Biochemist: A phenylalanine on a helix of our target, glycerol-3-phosphate cytidylyltransferase, sits among side chains from a 72-residue minibinder.

The target is: MKKVITYGTFDLLHKGHVRLLKRAKALGDHLTVCLSSDEFNAEKGKKAYTSYEDRKYILEAIKYVDEVIPETNWDQKIHDVQDRDIDVFVMGDDWKGKFDFLKDYCEVVYLPRTEGISTTKIKEDLGLTDTEDWKA

The starting binder is: QSNLDVLNDKFREVFPKGYTYDPEKVLEAVAELKKRDFSPETMAQFDDIEAAVRNGATFDQLVSMFQRIILQ

A model of the two together, with the target as the first chain:
């Protein structure tokens, strides 16, 4: 069984996310998604629009996703790839090169992003930017 | 060779498979990294790694510190 892992926040799930997950699953037989917890996002200076629990619920409904586990700390990737016998580590190519330190453990693949869609663009189109407070 | 490539190479060198490290190898790797043109902020992070090694930091603590530099 060829095991694939990928990491991300997957906030406001859109076609670009689903295409990434489809392509990641196609690299093997089992896809684990390591999903950033709200606490870890806060440590990274990030805030997702949807909660960890909601993001997990949505991801578990995606047919390409076999397992969802939380990402809670910086050193987790080394543990995940070794302890889970991961064959392929996949990220979007925005991260190109930044995970090459994993090449002694598994294959590292960077996938191109889908043009014309992003969580940032969705937030902008809905008026949910950092500089603008919407009435709750 | 880019700074990112050198960071990845040094990470692989000092953190081989398994969950152990050699403090002297980490200090040597950081000394080599500090010869390159990194930002003052990153240089301070290297200083923090050196101090952590000297204070008996765990594998996980050091990996976390290197990860923050690589992924920033």
């Amino acid at each position: 069984m060829k095991k694939v892992i990928t990491y991300g926040t997957f906030d406001l799930l859109h076609k670009g996310h689903v295409r990434l997950l489809k392509r990641a699953k196609a690299l093997g037989d089992h896809l684990t998604v390591c999903l950033s917890s709200d606490e870890f996002n806060a440590e990274k200076g990030k805030k997702a629009y949807t909660s960890y629990e909601d993001r997990k619920y949505i991801l578990e409904a995606i047919k390409y996703v076999d397992e969802v586990i939380p990402e809670t700390n910086w050193d987790q990737k080394i543990h995940d790839v070794q302890d889970r016998d991961i064959d392929v580590f996949v990220m979007g190519d925005d991260w190109k090169g930044k995970f090459d330190f994993l090449k002694d453990y598994c294959e590292v693949v960077y996938l191109p992003r889908t043009e014309g869609i992003s969580t940032t663009k969705i937030k902008e189109d809905l008026g949910l930017t950092d500089t603008e407070d919407w009435k709750a | 060779q880019s700074n990112l490539d050198v960071l990845n190479d040094k990470f692989r060198e000092v953190f081989p498979k398994g969950y152990t490290y050699d403090p002297e190898k980490v200090l040597e790797a950081v000394a080599e990294l500090k010869k390159r043109d990194f930002s003052p902020e990153t240089m301070a992070q290297f200083d923090d790694i050196e101090a952590a090694v000297r204070n008996g930091a765990t594998f996980d603590q050091l990996v976390s510190m290197f990860q923050r530099i690589i992924l920033q």

How do they meet?

Structural biologist: Binder helices 1 and 4 flank that residue, target F101, while the loop after helix 1 reaches target H79, Q82, D83 and Y105. All structures and binding outcomes here are computed, not measured.

Biochemist: Call the best design so far the incumbent. The first candidate is N8->M. Binder N8, in helix 1, hydrogen-bonds to the backbone of target G97 and F101. How does affinity compare?

Structural biologist: Predicted affinity is far lower. Methionine rests against target K98, D100 and F101, but its side chain cannot replace those hydrogen bonds, which probably matters. Binder F15 and G18 also lose their backbone bonds to target Y105 and Q82.

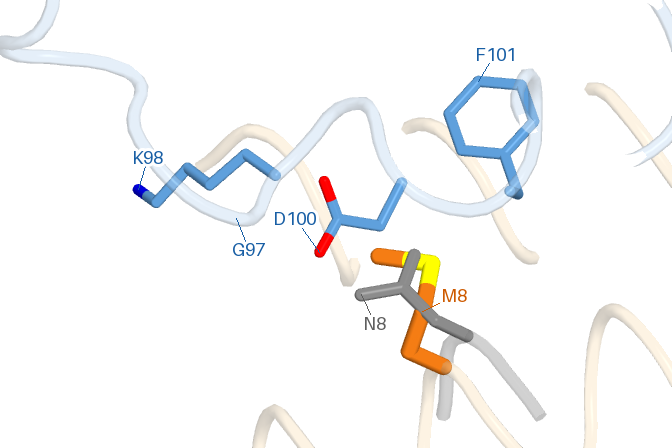
N8->M beside target G97, K98, D100 and F101, with the old side chain gray, the new one orange and target residues blue. Only one of the repeated predictions is pictured each time, with dashes for its possible hydrogen bonds; some don't hold up in repeat predictions, and the text doesn't count them.

Biochemist: Next come N8->I, Y19->R and Q72->A together. Binder loop residue Y19 touches target H79 and Q82 and hydrogen-bonds to D83; the binder's terminal Q72 bonds through its backbone to target K98. Help, hindrance or neither?

Structural biologist: A large predicted hindrance. The candidate has no reliable placement on the target, so contacts cannot apportion the blame.

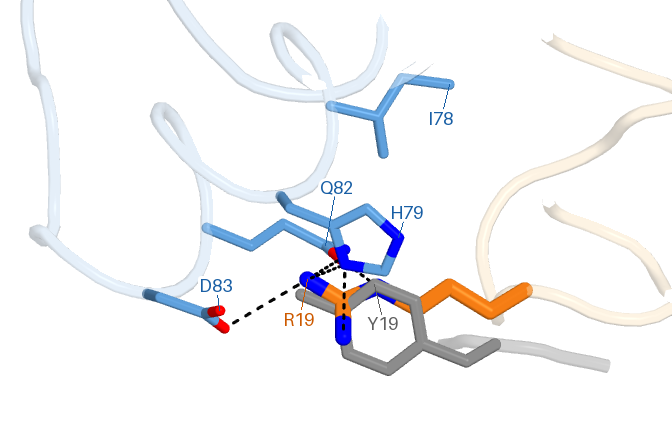
Y19->R near target I78, H79, Q82 and D83.

Biochemist: Does Q67->E make a better or worse binder? That helix 4 glutamine lies against target F101.

Structural biologist: A better one, by prediction, and it becomes the incumbent. Glutamate keeps that contact and adds a salt bridge to target K77, so a complementary charge on a similarly sized side chain is the likely benefit.

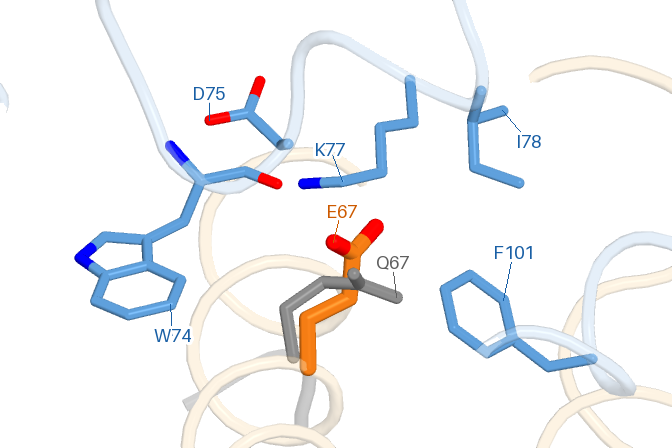
Q67->E near target W74, K77, I78 and F101.

Biochemist: Y19->R alone replaces the ring lying against target H79 and Q82. Is binding lost, preserved or gained?

Structural biologist: Predicted binding declines. Arginine hydrogen-bonds to both and forms a salt bridge with target D83, but binder G18 loses its bond to target Q82, and binder F59 leaves target I78. Tyrosine may seat the surrounding interface better.

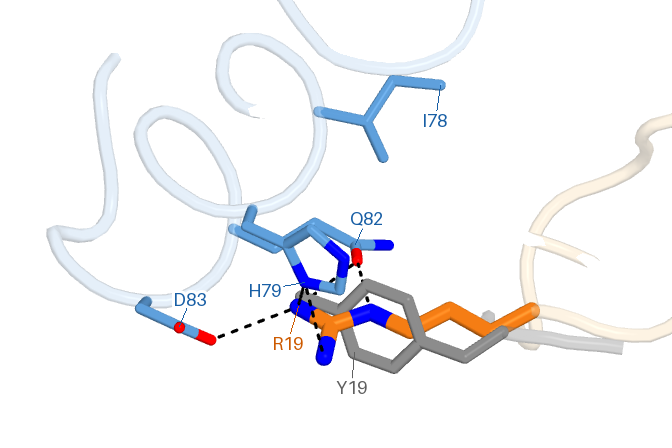
Y19->R with target I78, H79, Q82 and D83.

Biochemist: Does N8->Q, lengthening the amide that bonds to the target backbone, do anything to binding?

Structural biologist: Yes, it weakens it in the model. Glutamine bonds to the backbone of target G97, D100 and F101, yet binder L4 loses contact with target G97, and binder I70 with target K98. The extra length may disturb neighbouring packing.

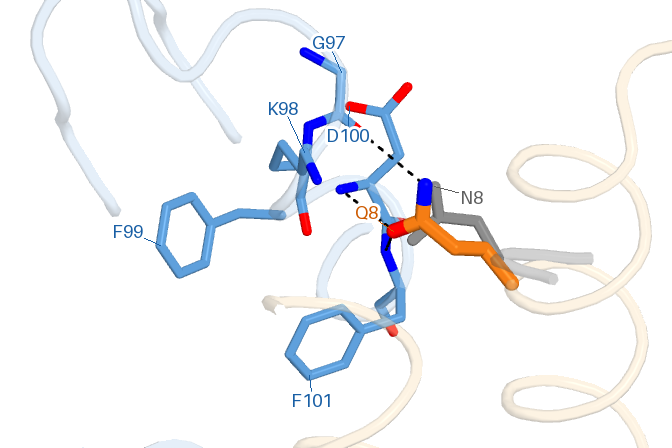
N8->Q beside target G97, K98, F99, D100 and F101.

Biochemist: Binder V14, in helix 1, has no consistent target contact. Does V14->A gain or lose affinity?

Structural biologist: Neither; predicted affinity is about the same. Alanine makes no steady contact either, which probably explains the tolerance. The incumbent stays.

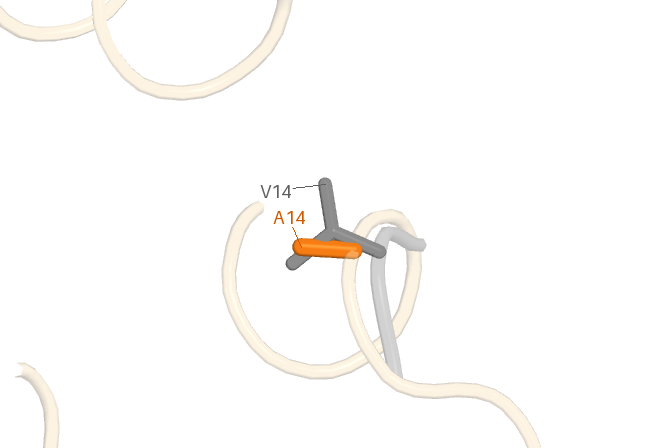
V14->A, with no target residue close enough to draw.

Biochemist: Imagine V6->A, V14->A and L71->M together. Neither helix 1 valine engages the target, while L71, in helix 4, nestles against target W74, K98 and F99. How does affinity compare?

Structural biologist: Predicted affinity is higher, and all three edits join the incumbent. Methionine keeps leucine's partners, the alanines make no steady contact, and binder I70 gains a backbone hydrogen bond to target K98. Flexible methionine may fit this aromatic patch better, but it is not tried alone, so the credit belongs to the set.

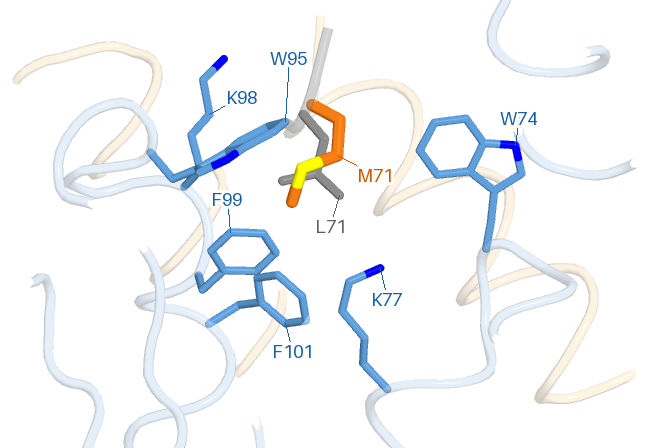
L71->M near target W74, W95, K98 and F99.

Biochemist: What is your verdict on L4->N, D5->E and Y19->R? In helix 1, L4 touches target G97 and K98, and D5 sits near the like-charged target D100. Binder Y19 still bonds to target D83.

Structural biologist: A large hindrance to predicted binding. Binder N4 only grazes leucine's partners, and E5 has no steady contact. Arginine pairs with target D83, but binder F59 again leaves target I78. Lost packing at two sites plausibly outweighs any relief from charge repulsion.

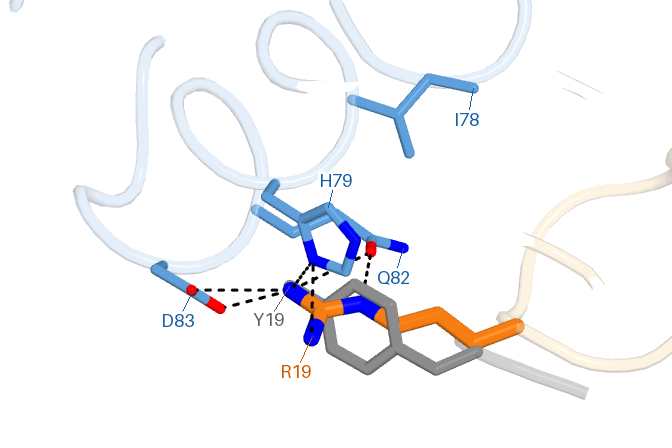
Y19->R alongside target I78, H79, Q82 and D83.

Biochemist: And L4->N alone, replacing the leucine against target G97 and K98: a better or worse binder?

Structural biologist: A worse one, as modelled. Asparagine hydrogen-bonds to the backbone of target G97, and binder N8 gains a bond to that of target D100. These apparently cannot make up for leucine's nonpolar packing.

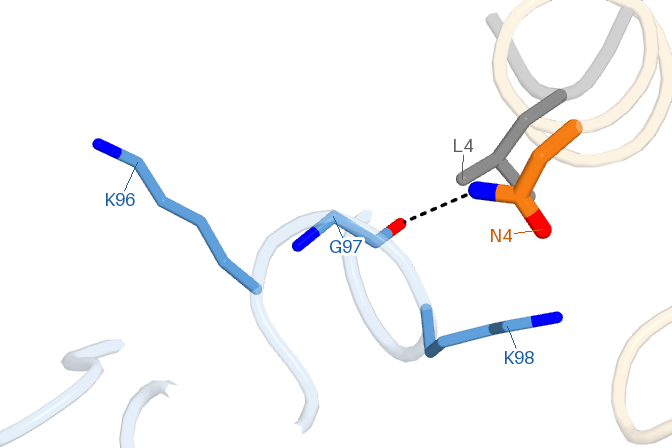
L4->N beside target K96, G97 and K98.

Biochemist: Now L4->N and Y19->R, at those same two contact sites, come with T20->S, at a loop position with no steady target partner. Is binding lost, preserved or gained?

Structural biologist: Predicted binding declines sharply. Binder N4 hardly reaches target G97 and K98, and S20 finds no partner. Arginine makes its polar contacts, but binder F15 and G18 lose their backbone bonds. Two individually unfavorable edits probably compound each other.

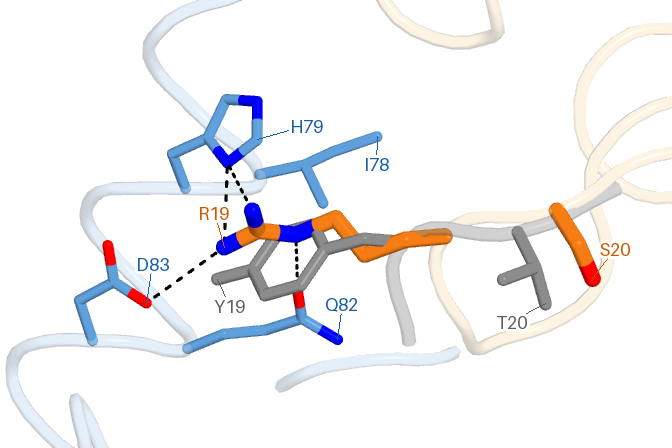
Y19->R and T20->S with target I78, H79, Q82 and D83.

Biochemist: Does Y19->R alone do anything on the present incumbent, where tyrosine still meets target H79, Q82 and D83?

Structural biologist: Yes, it weakens predicted binding here too. Despite the salt bridge to target D83, binder F15, G18 and F59 all lose target contacts. Again, the charge pair seems to come at the expense of overall fit.

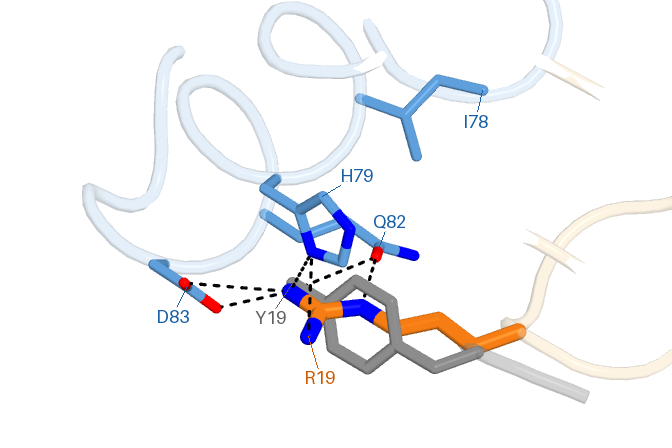
Y19->R next to target I78, H79, Q82 and D83.

Biochemist: Does T20->S alone, at that unengaged loop position, gain or lose affinity?

Structural biologist: Neither; computed affinity is roughly conserved, and the incumbent stays. Serine has no steady target contact either, suggesting that it contributes little to the earlier triple's decline.

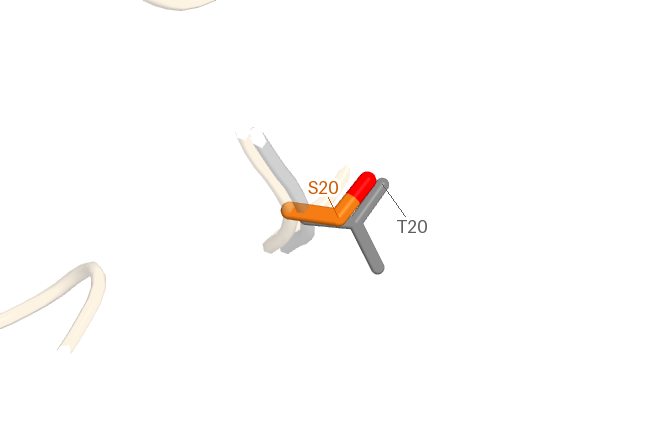
T20->S, with no target residue near enough to show.

Biochemist: Imagine Y19->R with E28->A in helix 2 and Q61->E in helix 4. Of the old residues, only the tyrosine consistently touches the target. How does affinity compare?

Structural biologist: It is predicted to be lower. Arginine bridges to target D83, while binder A28 and E61 stay unengaged. Binder M71 gains contact with target W95 and a backbone bond to target K98, but binder F15, G18 and F59 lose their contacts. The resemblance to Y19->R alone points to arginine as the cause.

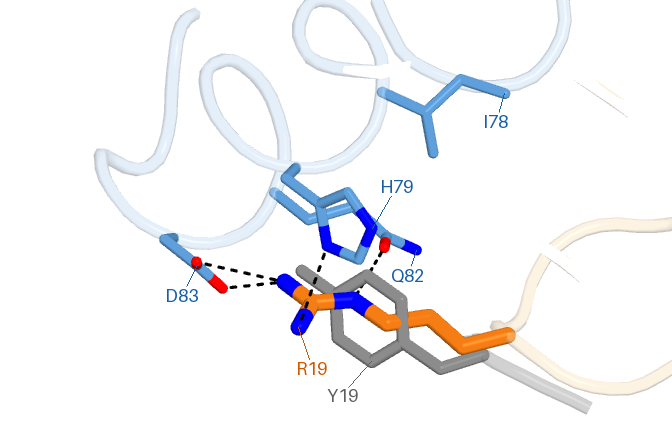
Y19->R shown with target I78, H79, Q82 and D83.

Biochemist: Binder A44, in helix 3, has no regular target partner. Is A44->Q a help, a hindrance or neither?

Structural biologist: Neither, really, in the prediction. Glutamine finds no partner, so the position probably lies outside the interface. The edit is not kept.

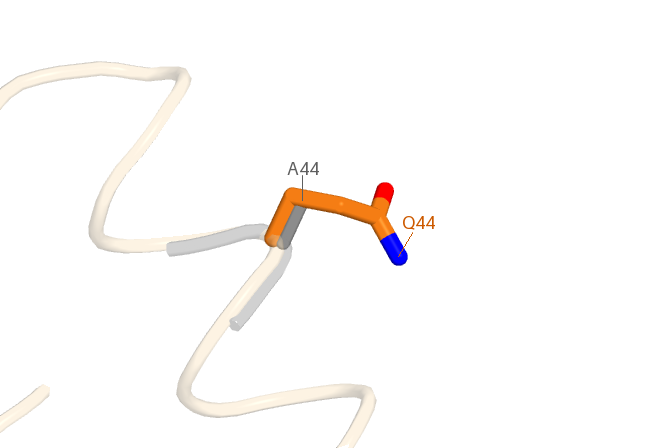
A44->Q, with no target residue within drawing range.

Biochemist: Take Y19->F, D60->P and R68->S. Tyrosine bonds to target D83. In helix 4, D60 lies against the like-charged target D75 and hydrogen-bonds to target H79, while R68 forms a salt bridge with target E43 and touches target W74. Better or worse?

Structural biologist: A far worse binder by prediction, with no dependable bound arrangement. Phenylalanine lacks the hydroxyl, proline can distort a helix, and serine lacks arginine's charge and reach. Any of these could contribute.

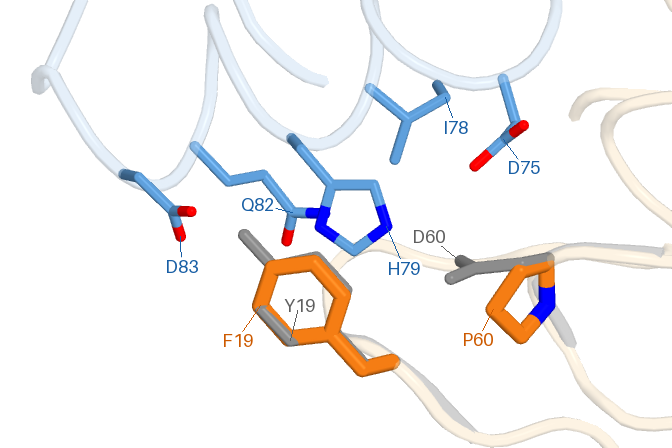
Y19->F and D60->P laid onto the earlier design's pose, near target D75, H79, Q82 and D83.

Biochemist: Consider R12->I, R68->Y and I70->E. In helix 1, R12 forms a salt bridge with target D104, touches target F101 and bonds to the backbone of target D100. Binder R68 pairs with target E43, and binder I70 lies against target K98 and F101. Is binding lost, preserved or gained?

Structural biologist: Predicted binding falls steeply, and the model cannot place the candidate with confidence. Removing two salt bridges and putting a charge beside target F101 are plausible costs, though none is isolated.

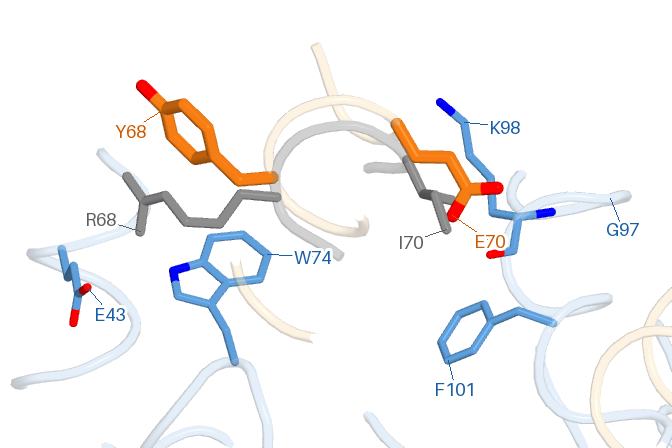
I70->E and R68->Y laid onto the earlier design's pose, near target E43, W74, K98 and F101.

Biochemist: Which design is best overall?

Structural biologist: The one carrying V6->A, V14->A, Q67->E and L71->M. It has a confidently modelled interface and is predicted to bind better than the start.

Its sequence is: QSNLDALNDKFREAFPKGYTYDPEKVLEAVAELKKRDFSPETMAQFDDIEAAVRNGATFDQLVSMFERIIMQ

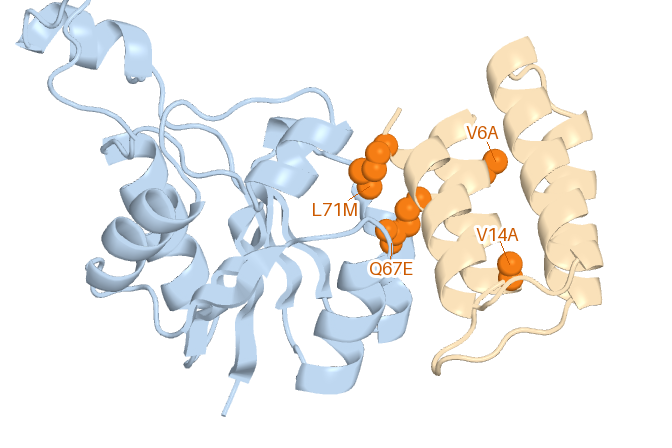
The whole final complex, with the target pale blue, the binder pale orange and the side chains that differ from the start as orange spheres.

Biochemist: What does this target want from a binder?

Structural biologist: The predictions favor leucine at binder position 4 against target G97 and K98, a short amide, asparagine, at 8 for the target backbone, and tyrosine at 19 against target H79, Q82 and D83. They favor glutamate at 67 too, although its salt bridge to target K77 is absent from the final model.

The preferred design also covers target I78, F101, W74 and F99 with nonpolar binder residues F11, F59, I70 and M71. Around them, binder R12 and R68 pair with target D104 and E43, and binder D60 bonds to target H79. These roles rest on modelled contacts and, for some, combined edits, so they are less certain.

The predictions argue against longer side chains at binder position 8, asparagine at 4 and arginine at 19, while the single edits at 14, 20 and 44 change little. They favor a new hydrogen bond or salt bridge when the existing packing and backbone bonds survive it.